The binder covers a largely helical patch on peptide deformylase from Rhodobacterales, where acidic side chains lie beside aliphatic and aromatic ones and neighboring loops complete the surface.

Target sequence: MIRPILQHPDPLLRRICDRVPEISDEIKALASDMLETMYDAPGRGLAAPQVGELIRLFVIDTTWKEGAATPIVFVNPQIIATAPEQQTNAEACLSISDQSLDIARPSWVDVVWTDLNGTEKHDRFDGFAAACICHENDHLNGKLILDYEVAA

The starting design is an 85-residue helical minibinder: QLRARLRRARNAATLERRLRRIRRALRRGESIPRLRARLVAAAFFLEITNDPELARRFERRIRALARAIDAADRRRRRRRRRRRQ

Folding the sequences together gives this model.
């Protein structure tokens, strides 16, 4: 199901999201709807608060526009380490109309998360995937790209 | 038992709706990357249902739609090459 994407300044976008206690059928259905919604928009990332669900879940696919689709679902993600080196990318948000901002992010992140099978995952992401993960993780903490200063 | 049958019926309806949407979008000329991504999302949903009955019903239909999208991609690439020449 395509879900409505909440638009800034909707106050739900500023909430701190709750941990997902278990991988239920409802969580699996939400993740699937979020992927469908992300591809329809179109986007490379979508966080649960953007569809009105205040839980720590987001989805990404950073390859589908240029190659094979590679969706990843992050349940209860935690960024546990970041590169000291920064990268600057133009970022847009599906919840913010007509704005692209240059945002500095770590060049890589180490992430722990749970997948939809309940398996704990640990991996390092770099490049655009690292930036995308930081962007979606910010949504779980009520943070938007509007909160950043323009990169020099 | 009744709960499981209702769940299967709801999941089947979701798959039918998603596949119908993809077929319509293909006819309307939606971009190939988006069509492929929509189909991946449908296949992902089928996989997470973990339901062999739904797999038997929908896997061949998903593969057929993948082939239809690939054929459209080839037709659109040939048209673009002719326009450049």
């Amino acid at each position: 199901m395509i879900r409505p994407i909440l638009q800034h300044p909707d106050p739900l976008l500023r909430r701190i999201c709750d941990r997902v206690p278990e991988i239920s059928d409802e969580i699996k259905a939400l993740a699937s709807d979020m992927l469908e919604t992300m591809y329809d928009a179109p986007g490379r990332g979508l966080a649960a608060p953007q569809v009105g669900e205040l839980i720590r879940l987001f989805v990404i696919d950073t390859t589908w526009k240029e190659g094979a689709a590679t969706p990843i679902v992050f349940v209860n993600p935690q960024i546990i380490a970041t590169a000291p080196e920064q990268q600057t990318n133009a970022e847009a948000c599906l919840s913010i109309s007509d704005q692209s901002l240059d945002i500095a992010r770590p060049s890589w992140v180490d992430v722990v998360w749970t997948d939809l099978n309940g398996t704990e995952k640990h991996d390092r992401f770099d490049g655009f995937a690292a930036a995308c993960i930081c962007h979606e993780n910010d949504h779980l903490n009520g943070k938007l790209i509007l909160d950043y200063e323009v990169a020099a | 038992q009744l709960r499981a049958r209702l769940r299967r019926a709801r999941n089947a309806a979701t798959l039918e709706r998603r596949l119908r949407r993809i077929r319509r979008a293909l006819r309307r000329g939606e971009s190939i990357p988006r069509l492929r991504a929509r189909l991946v999302a449908a296949a992902f949903f089928l996989e997470i249902t973990n339901d062999p009955e739904l797999a038997r019903r929908f896997e061949r239909r998903i593969r057929a739609l993948a082939r239809a999208i690939d054929a459209a991609d080839r037709r659109r690439r040939r048209r673009r090459r002719r326009r450049r020449q």

The binder's second helix lies across this patch, and its first helix runs alongside. All structures and outcomes here are computed rather than measured, so every statement about binding is a prediction from a scored model of the interface. Each variant is made from, and compared with, the best design so far, called the template.

## Variant 1: p.Pro33Gly

Binder Pro33, early in the second helix, rests against the target's loop residues Trp64 and Lys65. With glycine in its place, computed binding goes down. Gly33 only grazes Trp64, and binder Arg34 loses contact with target Pro42. The proline ring probably supplies both packing surface and a rigidity that glycine lacks.

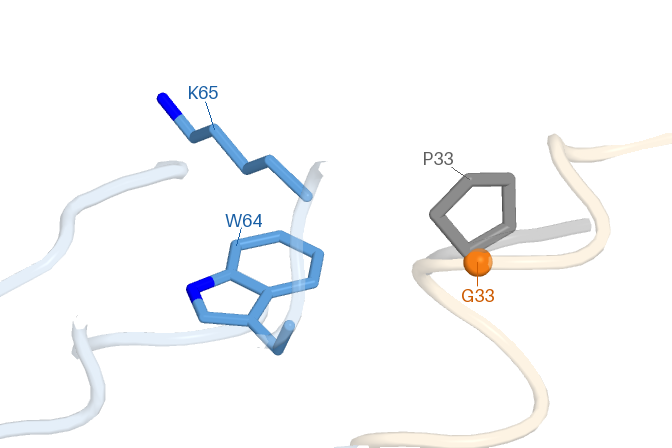
The p.Pro33Gly site beside target Trp64 and Lys65, with the old side chain gray, the new residue orange and target residues blue. Here and below, any dashes link polar atoms that lie close in one sampled model; a bond that most other predictions lack is treated as absent in the text.

## Variant 2: p.Arg18Asp

In the binder's first helix, Arg18 hydrogen-bonds to target Ser32, forms salt bridges with Asp33 and Glu36, and lies against Glu36. The aspartate variant is expected to be a much weaker binder. Those interactions give way to a negative charge close to Glu36, and binder Phe45 leaves target Ser32. Repulsion from this acidic stretch likely compounds the loss of contacts.

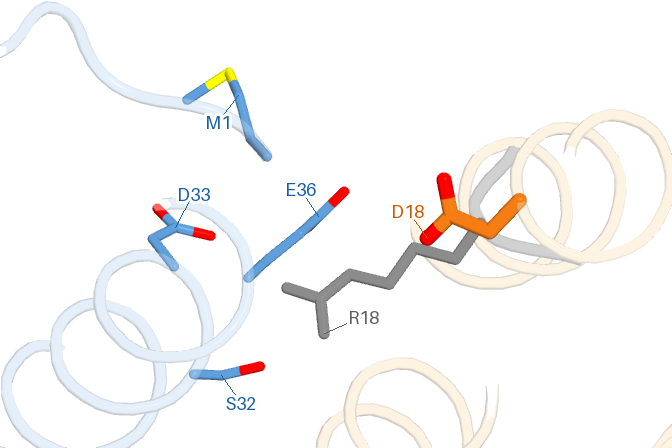
The p.Arg18Asp mutation with target Ser32, Asp33 and Glu36.

## Variant 3: p.Arg21Lys and p.Val40Met

Binder Arg21, in the first helix, pairs with target Glu36, while Val40, in the second, meets the target's loop residues Ala69 and Pro71. The double mutant is inferior by the score. Met40 keeps the same partners, but Lys21 hardly reaches Glu36, and binder Arg18 no longer lies against that glutamate. Looser contact there may be responsible, although the longer methionine could also contribute.

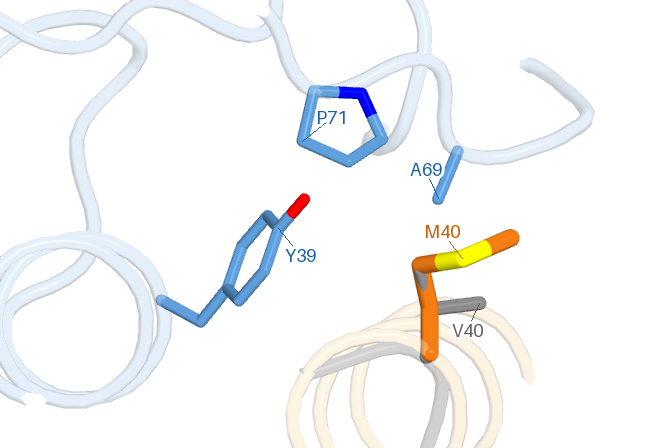
The p.Val40Met mutation with target Tyr39, Ala69 and Pro71.

## Variant 4: p.Arg34Lys and p.Ala37Glu

Both positions are in the binder's second helix, where Arg34 contacts target Pro42 and Trp64, and Ala37 sits against target Tyr39 and Trp64. Together the mutations are predicted to be severely damaging. The binder cannot be placed reliably on the target, so there are no new contacts to interpret, and this variant alone cannot separate the two effects.

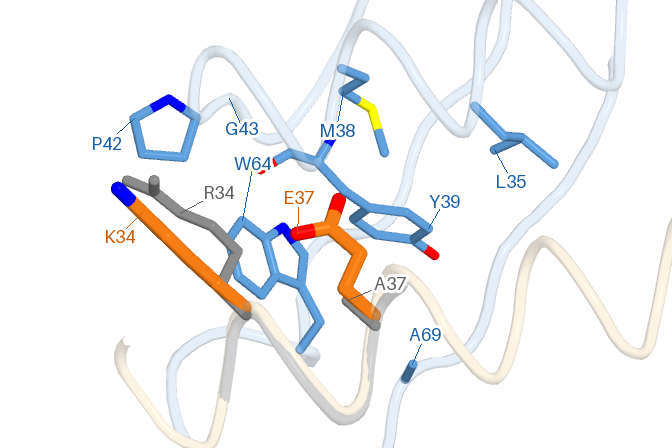
The p.Arg34Lys and p.Ala37Glu variant laid onto the template's pose, near target Tyr39, Pro42 and Trp64.

## Variant 5: p.Ala37Glu

Here glutamate replaces binder Ala37, next to target Tyr39 and Trp64, with Arg34 left intact. Computed binding falls sharply, and again no trustworthy arrangement of the complex emerges. This mutation is therefore enough for a large predicted loss without the lysine. A plausible reason is that a longer, charged side chain fits poorly where a methyl group meets aromatic rings.

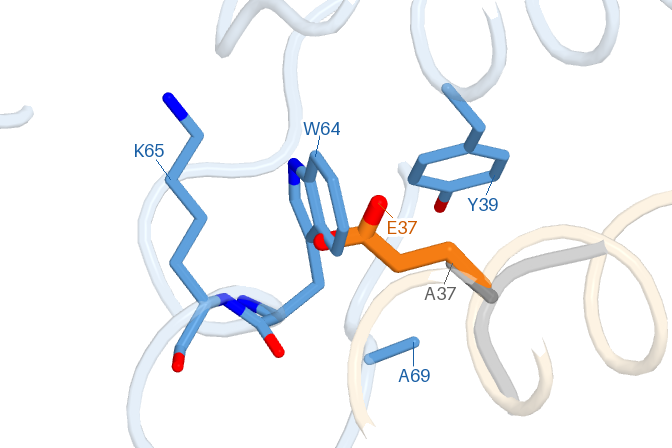
The p.Ala37Glu variant laid onto the template's pose, near target Tyr39, Trp64, Lys65 and Ala69.

## Variant 6: p.Pro33Glu

Glutamate now takes the place of binder Pro33, which lies against target Trp64 and Lys65. The change is expected to hurt. Glu33 makes only glancing contact with them, forming no salt bridge to the lysine, and binder Arg34 comes away from Trp64. As with glycine, the loss suggests that the compact ring suits this loop.

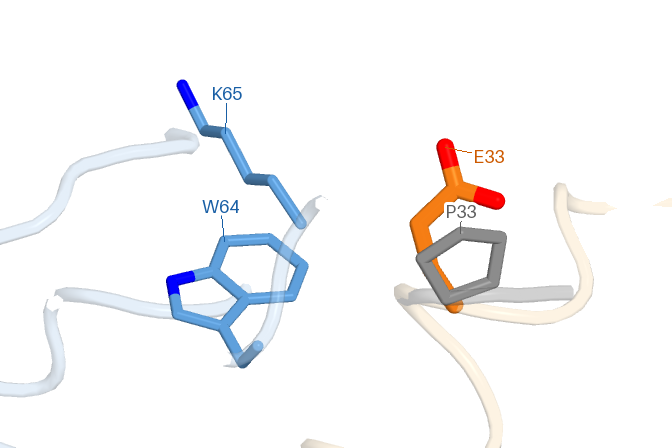
The p.Pro33Glu mutation with target Trp64 and Lys65.

## Variant 7: p.Phe44Trp

Phe44, in the binder's second helix, nestles against a hydrophobic cluster of target Leu35, Val73 and Leu116. Enlarging it to tryptophan lowers computed binding. Trp44 retains those partners and adds target Ser32, while binder Arg34 loses target Pro42. The larger ring may shift how the helix sits, so touching more residues need not mean a better fit.

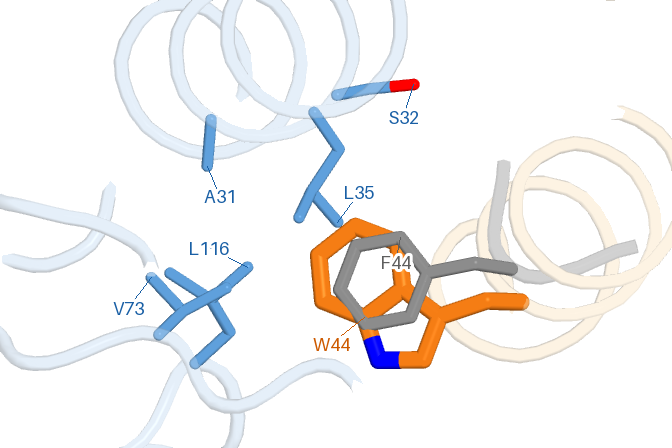
The p.Phe44Trp mutation with target Ser32, Leu35, Val73 and Leu116.

## Variant 8: p.Ala37Met and p.Arg38Leu

Binder Ala37 faces target Tyr39 and Trp64, and its neighbor Arg38 lies against target Asp40 in a salt bridge. This pair of mutations is far inferior by the score. Met37 still meets the aromatic rings, but Leu38 only brushes Glu36 and Asp40. Binder Pro33 loses target Lys65, and binder Arg34 loses Pro42 and Trp64, although the first helix gains contacts with target Ile2, Asp25 and Asp40. Extra bulk at 37 may lift this end of the second helix, and the missing salt bridge may add to the cost.

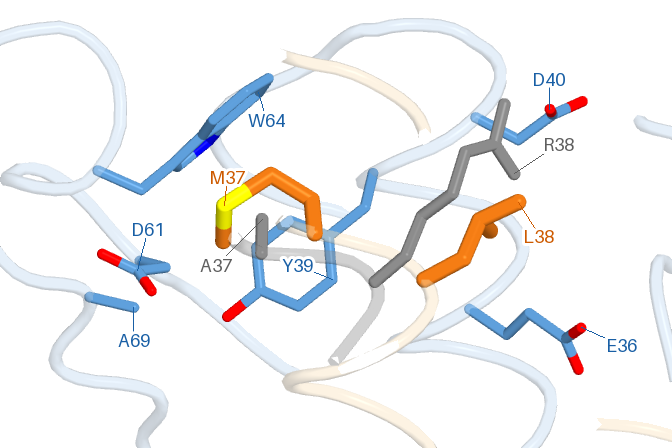
The p.Ala37Met and p.Arg38Leu mutations with target Glu36, Tyr39, Asp40 and Trp64.

## Variant 9: p.Arg18Thr

Threonine replaces binder Arg18, the partner of target Ser32, Asp33 and Glu36. The result is expected to be a weaker binder. Thr18 scarcely reaches Glu36 and, among other shifts, binder Arg38 loses its salt bridge to target Asp40. Threonine is probably too short to span the gap, while its lack of charge may explain why it costs less than aspartate.

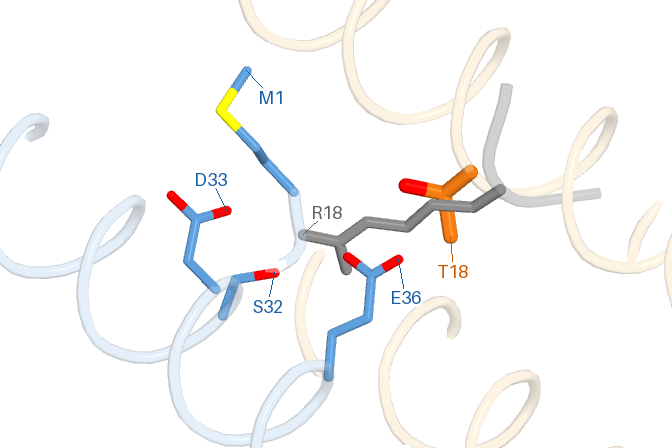
The p.Arg18Thr mutation with target Ser32, Asp33 and Glu36.

## Variant 10: p.Ala41Ile

Binder Ala41 touches target Tyr39 from the middle of the second helix. Isoleucine here is predicted to be highly damaging. It reaches target Leu35 and Glu36 as well as Tyr39, but binder Arg18, Pro33 and Arg34 lose packing against target Glu36, Lys65 and Pro42, respectively. The branched side chain likely acts as a wedge where the two proteins approach closely.

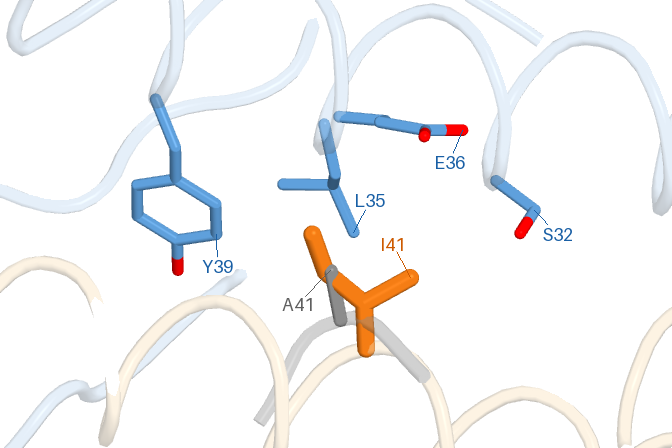
The p.Ala41Ile mutation with target Leu35, Glu36 and Tyr39.

## Variant 11: p.Arg34Leu

Binder Arg34 leans on target Pro42 and Trp64 without forming a salt bridge. When it becomes leucine, computed binding goes up. Leu34 lies against target Tyr39 and Trp64; elsewhere, binder Arg21 gains a salt bridge to target Asp40 and binder Pro33 loses target Lys65. A compact hydrophobic side chain probably suits these aromatic rings better than a long, charged one. This variant becomes the template.

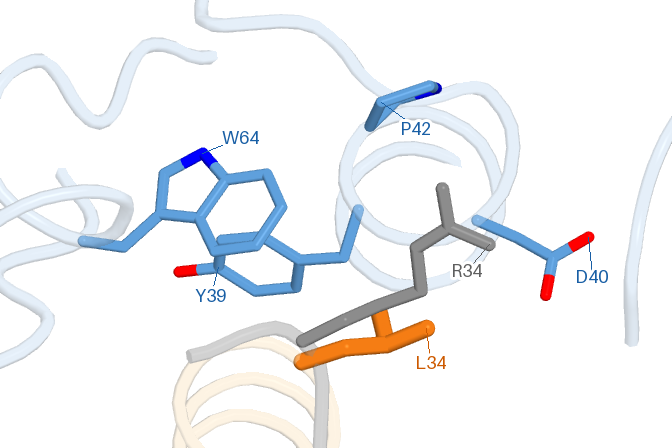
The p.Arg34Leu mutation with target Tyr39, Pro42 and Trp64.

## Variant 12: p.Phe44Ala and p.Phe45Leu

Binder Phe44 covers target Leu35, Val73 and Leu116, and the adjacent Phe45 rests on target Ser32. Shrinking both is expected to hurt greatly. The model finds no dependable placement for the binder. Uncovering the hydrophobic cluster is a likely cause, though neither mutation is tested alone.

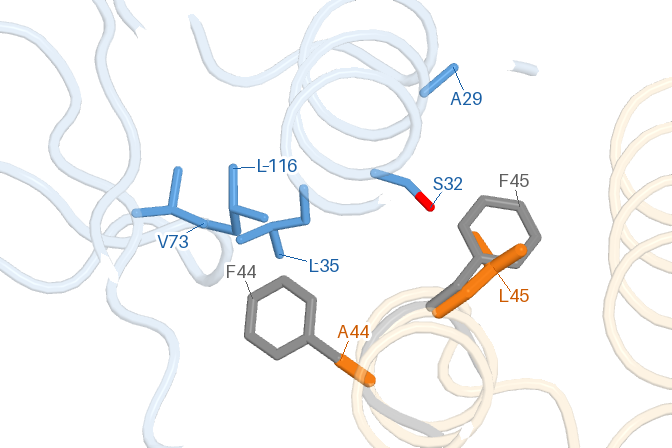
The p.Phe44Ala and p.Phe45Leu mutations with target Ser32, Leu35, Val73 and Leu116.

## Variant 13: p.Phe45Arg and p.Ile48Val

In the current template, binder Phe45 contacts target Ser32. Ile48, a turn farther along, touches target Lys28 and Leu116 and makes a backbone hydrogen bond with Lys28. The combination is predicted to be advantageous. Arg45 lies along target Ala29 and Ser32 and forms a salt bridge with Asp33, while Val48 keeps only the packing against Lys28. Binder Ala41 and Phe44 also gain contact with target Glu36 and Ser32, respectively. The new charge pair is an appealing explanation, but the smaller valine may also let the helix settle. Both mutations join the template.

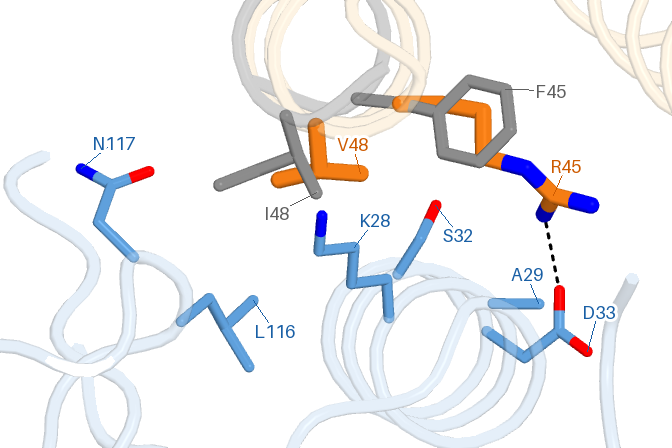
The p.Phe45Arg and p.Ile48Val mutations with target Lys28, Ala29, Ser32, Asp33 and Leu116.

## Variant 14: p.Arg21Tyr and p.Phe44Leu

Binder Arg21 now forms salt bridges with target Glu36 and Asp40, and binder Phe44 contacts target Ser32, Leu35, Val73 and Leu116. With both replaced, computed binding is essentially unchanged, and the template stays as it is. Tyr21 only skims Asp40, Leu44 has little contact with Leu35 and Val73, and binder Arg45 loses its bridge to target Asp33. Gains by binder Arg18, Pro33 and Val48 may compensate, but the contacts do not clearly explain the tolerance.

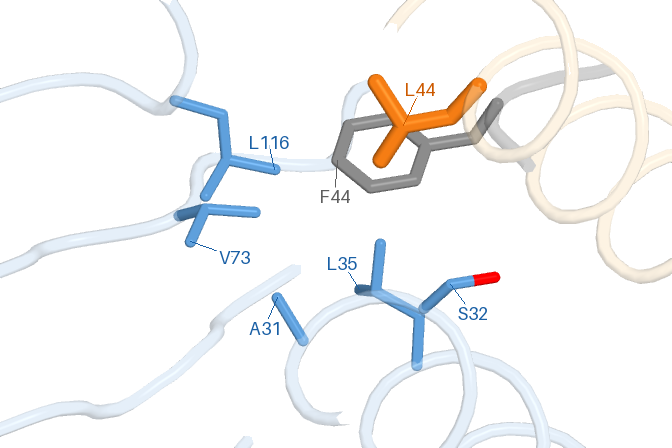
The p.Phe44Leu mutation with target Ser32, Leu35, Val73 and Leu116.

## Variant 15: p.Pro33Tyr and p.Arg45Ser

In this template, binder Pro33 touches target Lys65, while binder Arg45 engages target Ala29, Ser32 and Asp33. The variant is expected to bind much more weakly. Tyr33 just grazes target Trp64, Ser45 keeps only faint contact with Ser32, and binder Leu34 parts from target Tyr39. Contacts are lost toward both ends of the second helix, which may account for the size of the drop.

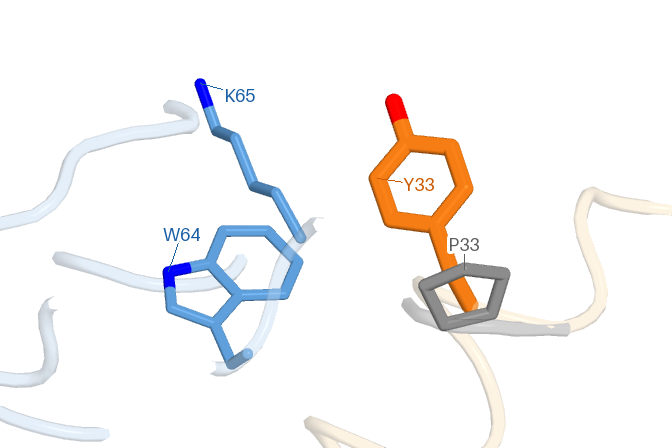
The p.Pro33Tyr mutation with target Trp64 and Lys65.

## Variant 16: p.Arg18His and p.Ala41Tyr

Binder Arg18 reaches target Ser32, Asp33 and Glu36, and binder Ala41 is now tucked against target Leu35, Glu36 and Tyr39. Introducing both rings sends computed binding steeply down. The binder's position is too uncertain for contacts to be read. Crowding at 41 would agree with the isoleucine result, but the histidine may share the responsibility.

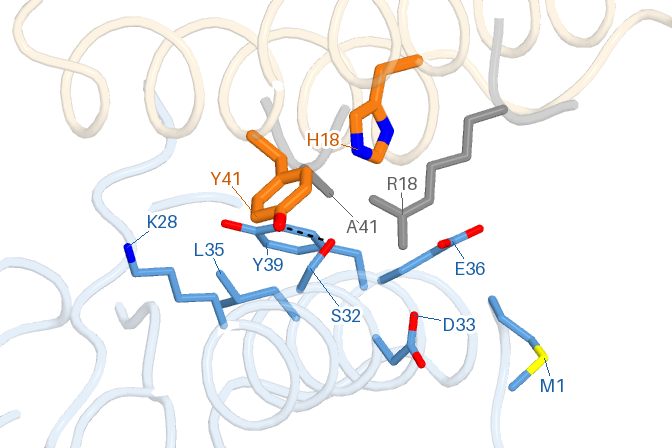
The p.Arg18His and p.Ala41Tyr mutations with target Ser32, Asp33, Leu35, Glu36 and Tyr39.

## Variant 17: p.Phe58Tyr

Phe58 belongs to the binder's third helix and has no consistent contact with the target. Tyrosine is predicted to be tolerated, with no clear gain or loss, and is not carried forward. Tyr58 finds no lasting partner either, so its added hydroxyl presumably matters little to the interface.

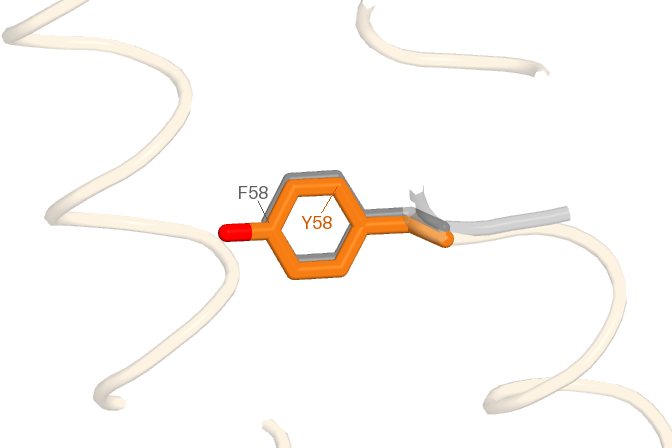
The p.Phe58Tyr mutation, with no target residue near enough to draw.

## Variant 18: p.Arg18Gln and p.Arg21Tyr

Binder Arg18 hydrogen-bonds to target Ser32 and pairs with Asp33 and Glu36, while binder Arg21 pairs with target Glu36 and Asp40. Exchanging both for neutral residues is expected to help, and the variant becomes the template. Their polar links disappear: Gln18 lies against Glu36, and Tyr21 lightly brushes Asp40. Binder Arg45 gives up target Ala29 but adds a salt bridge to Glu36. Perhaps the arginines compete for the same acids, and glutamine relieves this while keeping packing that threonine and aspartate lose. The contacts explain the gain only partly, and neither mutation can be credited alone.

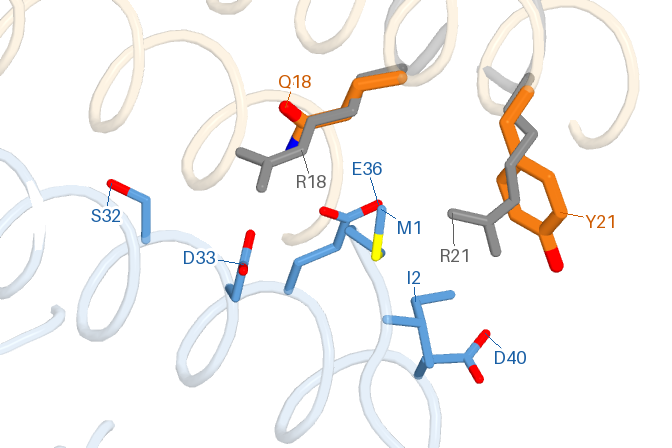
The p.Arg18Gln and p.Arg21Tyr mutations with target Ser32, Asp33, Glu36 and Asp40.

## The resulting design

Variant 18 is the best design overall and is expected to be a much stronger binder than the starting design. It carries p.Arg18Gln, p.Arg21Tyr, p.Arg34Leu, p.Phe45Arg and p.Ile48Val, and its interface is modeled with confidence.

Final sequence: QLRARLRRARNAATLERQLRYIRRALRRGESIPLLRARLVAAAFRLEVTNDPELARRFERRIRALARAIDAADRRRRRRRRRRRQ

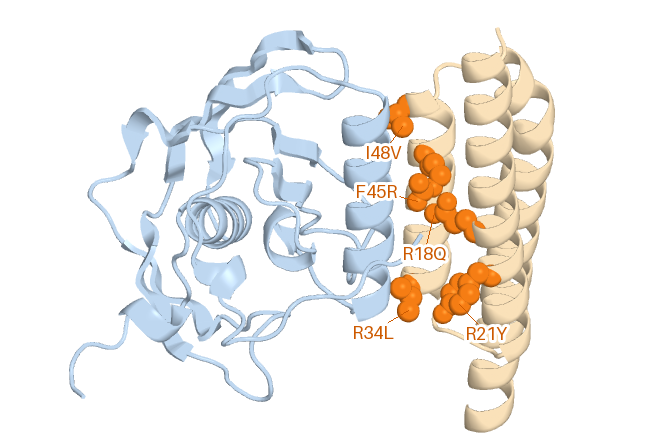
The whole final complex, with the target pale blue, the binder pale orange and the side chains that differ from the start as orange spheres.

## What this target wants from a binder

The predictions favor an interface carried mainly by the binder's second helix. Leucine at 34 suits target Tyr39 and Trp64, valine at 40 meets Ala69 and Pro71, and phenylalanine at 44 covers Leu35, Val73 and Leu116. Leucine at 44 is tolerated alongside p.Arg21Tyr, whereas tryptophan is disfavored. Positions 37 and 41 do best as alanine, and 33 as proline.

Along the acidic stretch, the favored design places binder Arg7 by target Asp25, Arg38 by target Asp40, and Arg45 by target Asp33 and Glu36, with binder Val48 against target Lys28. More positive charge is not always better, since with Arg45 present the predictions prefer glutamine at 18 and tyrosine at 21, taken together, to arginines.

The changes to avoid, by these predictions, are an acidic residue at binder position 18 or 37, threonine at 18, added bulk at 37 or 41, replacement of Pro33, and shrinking 44 and 45 together.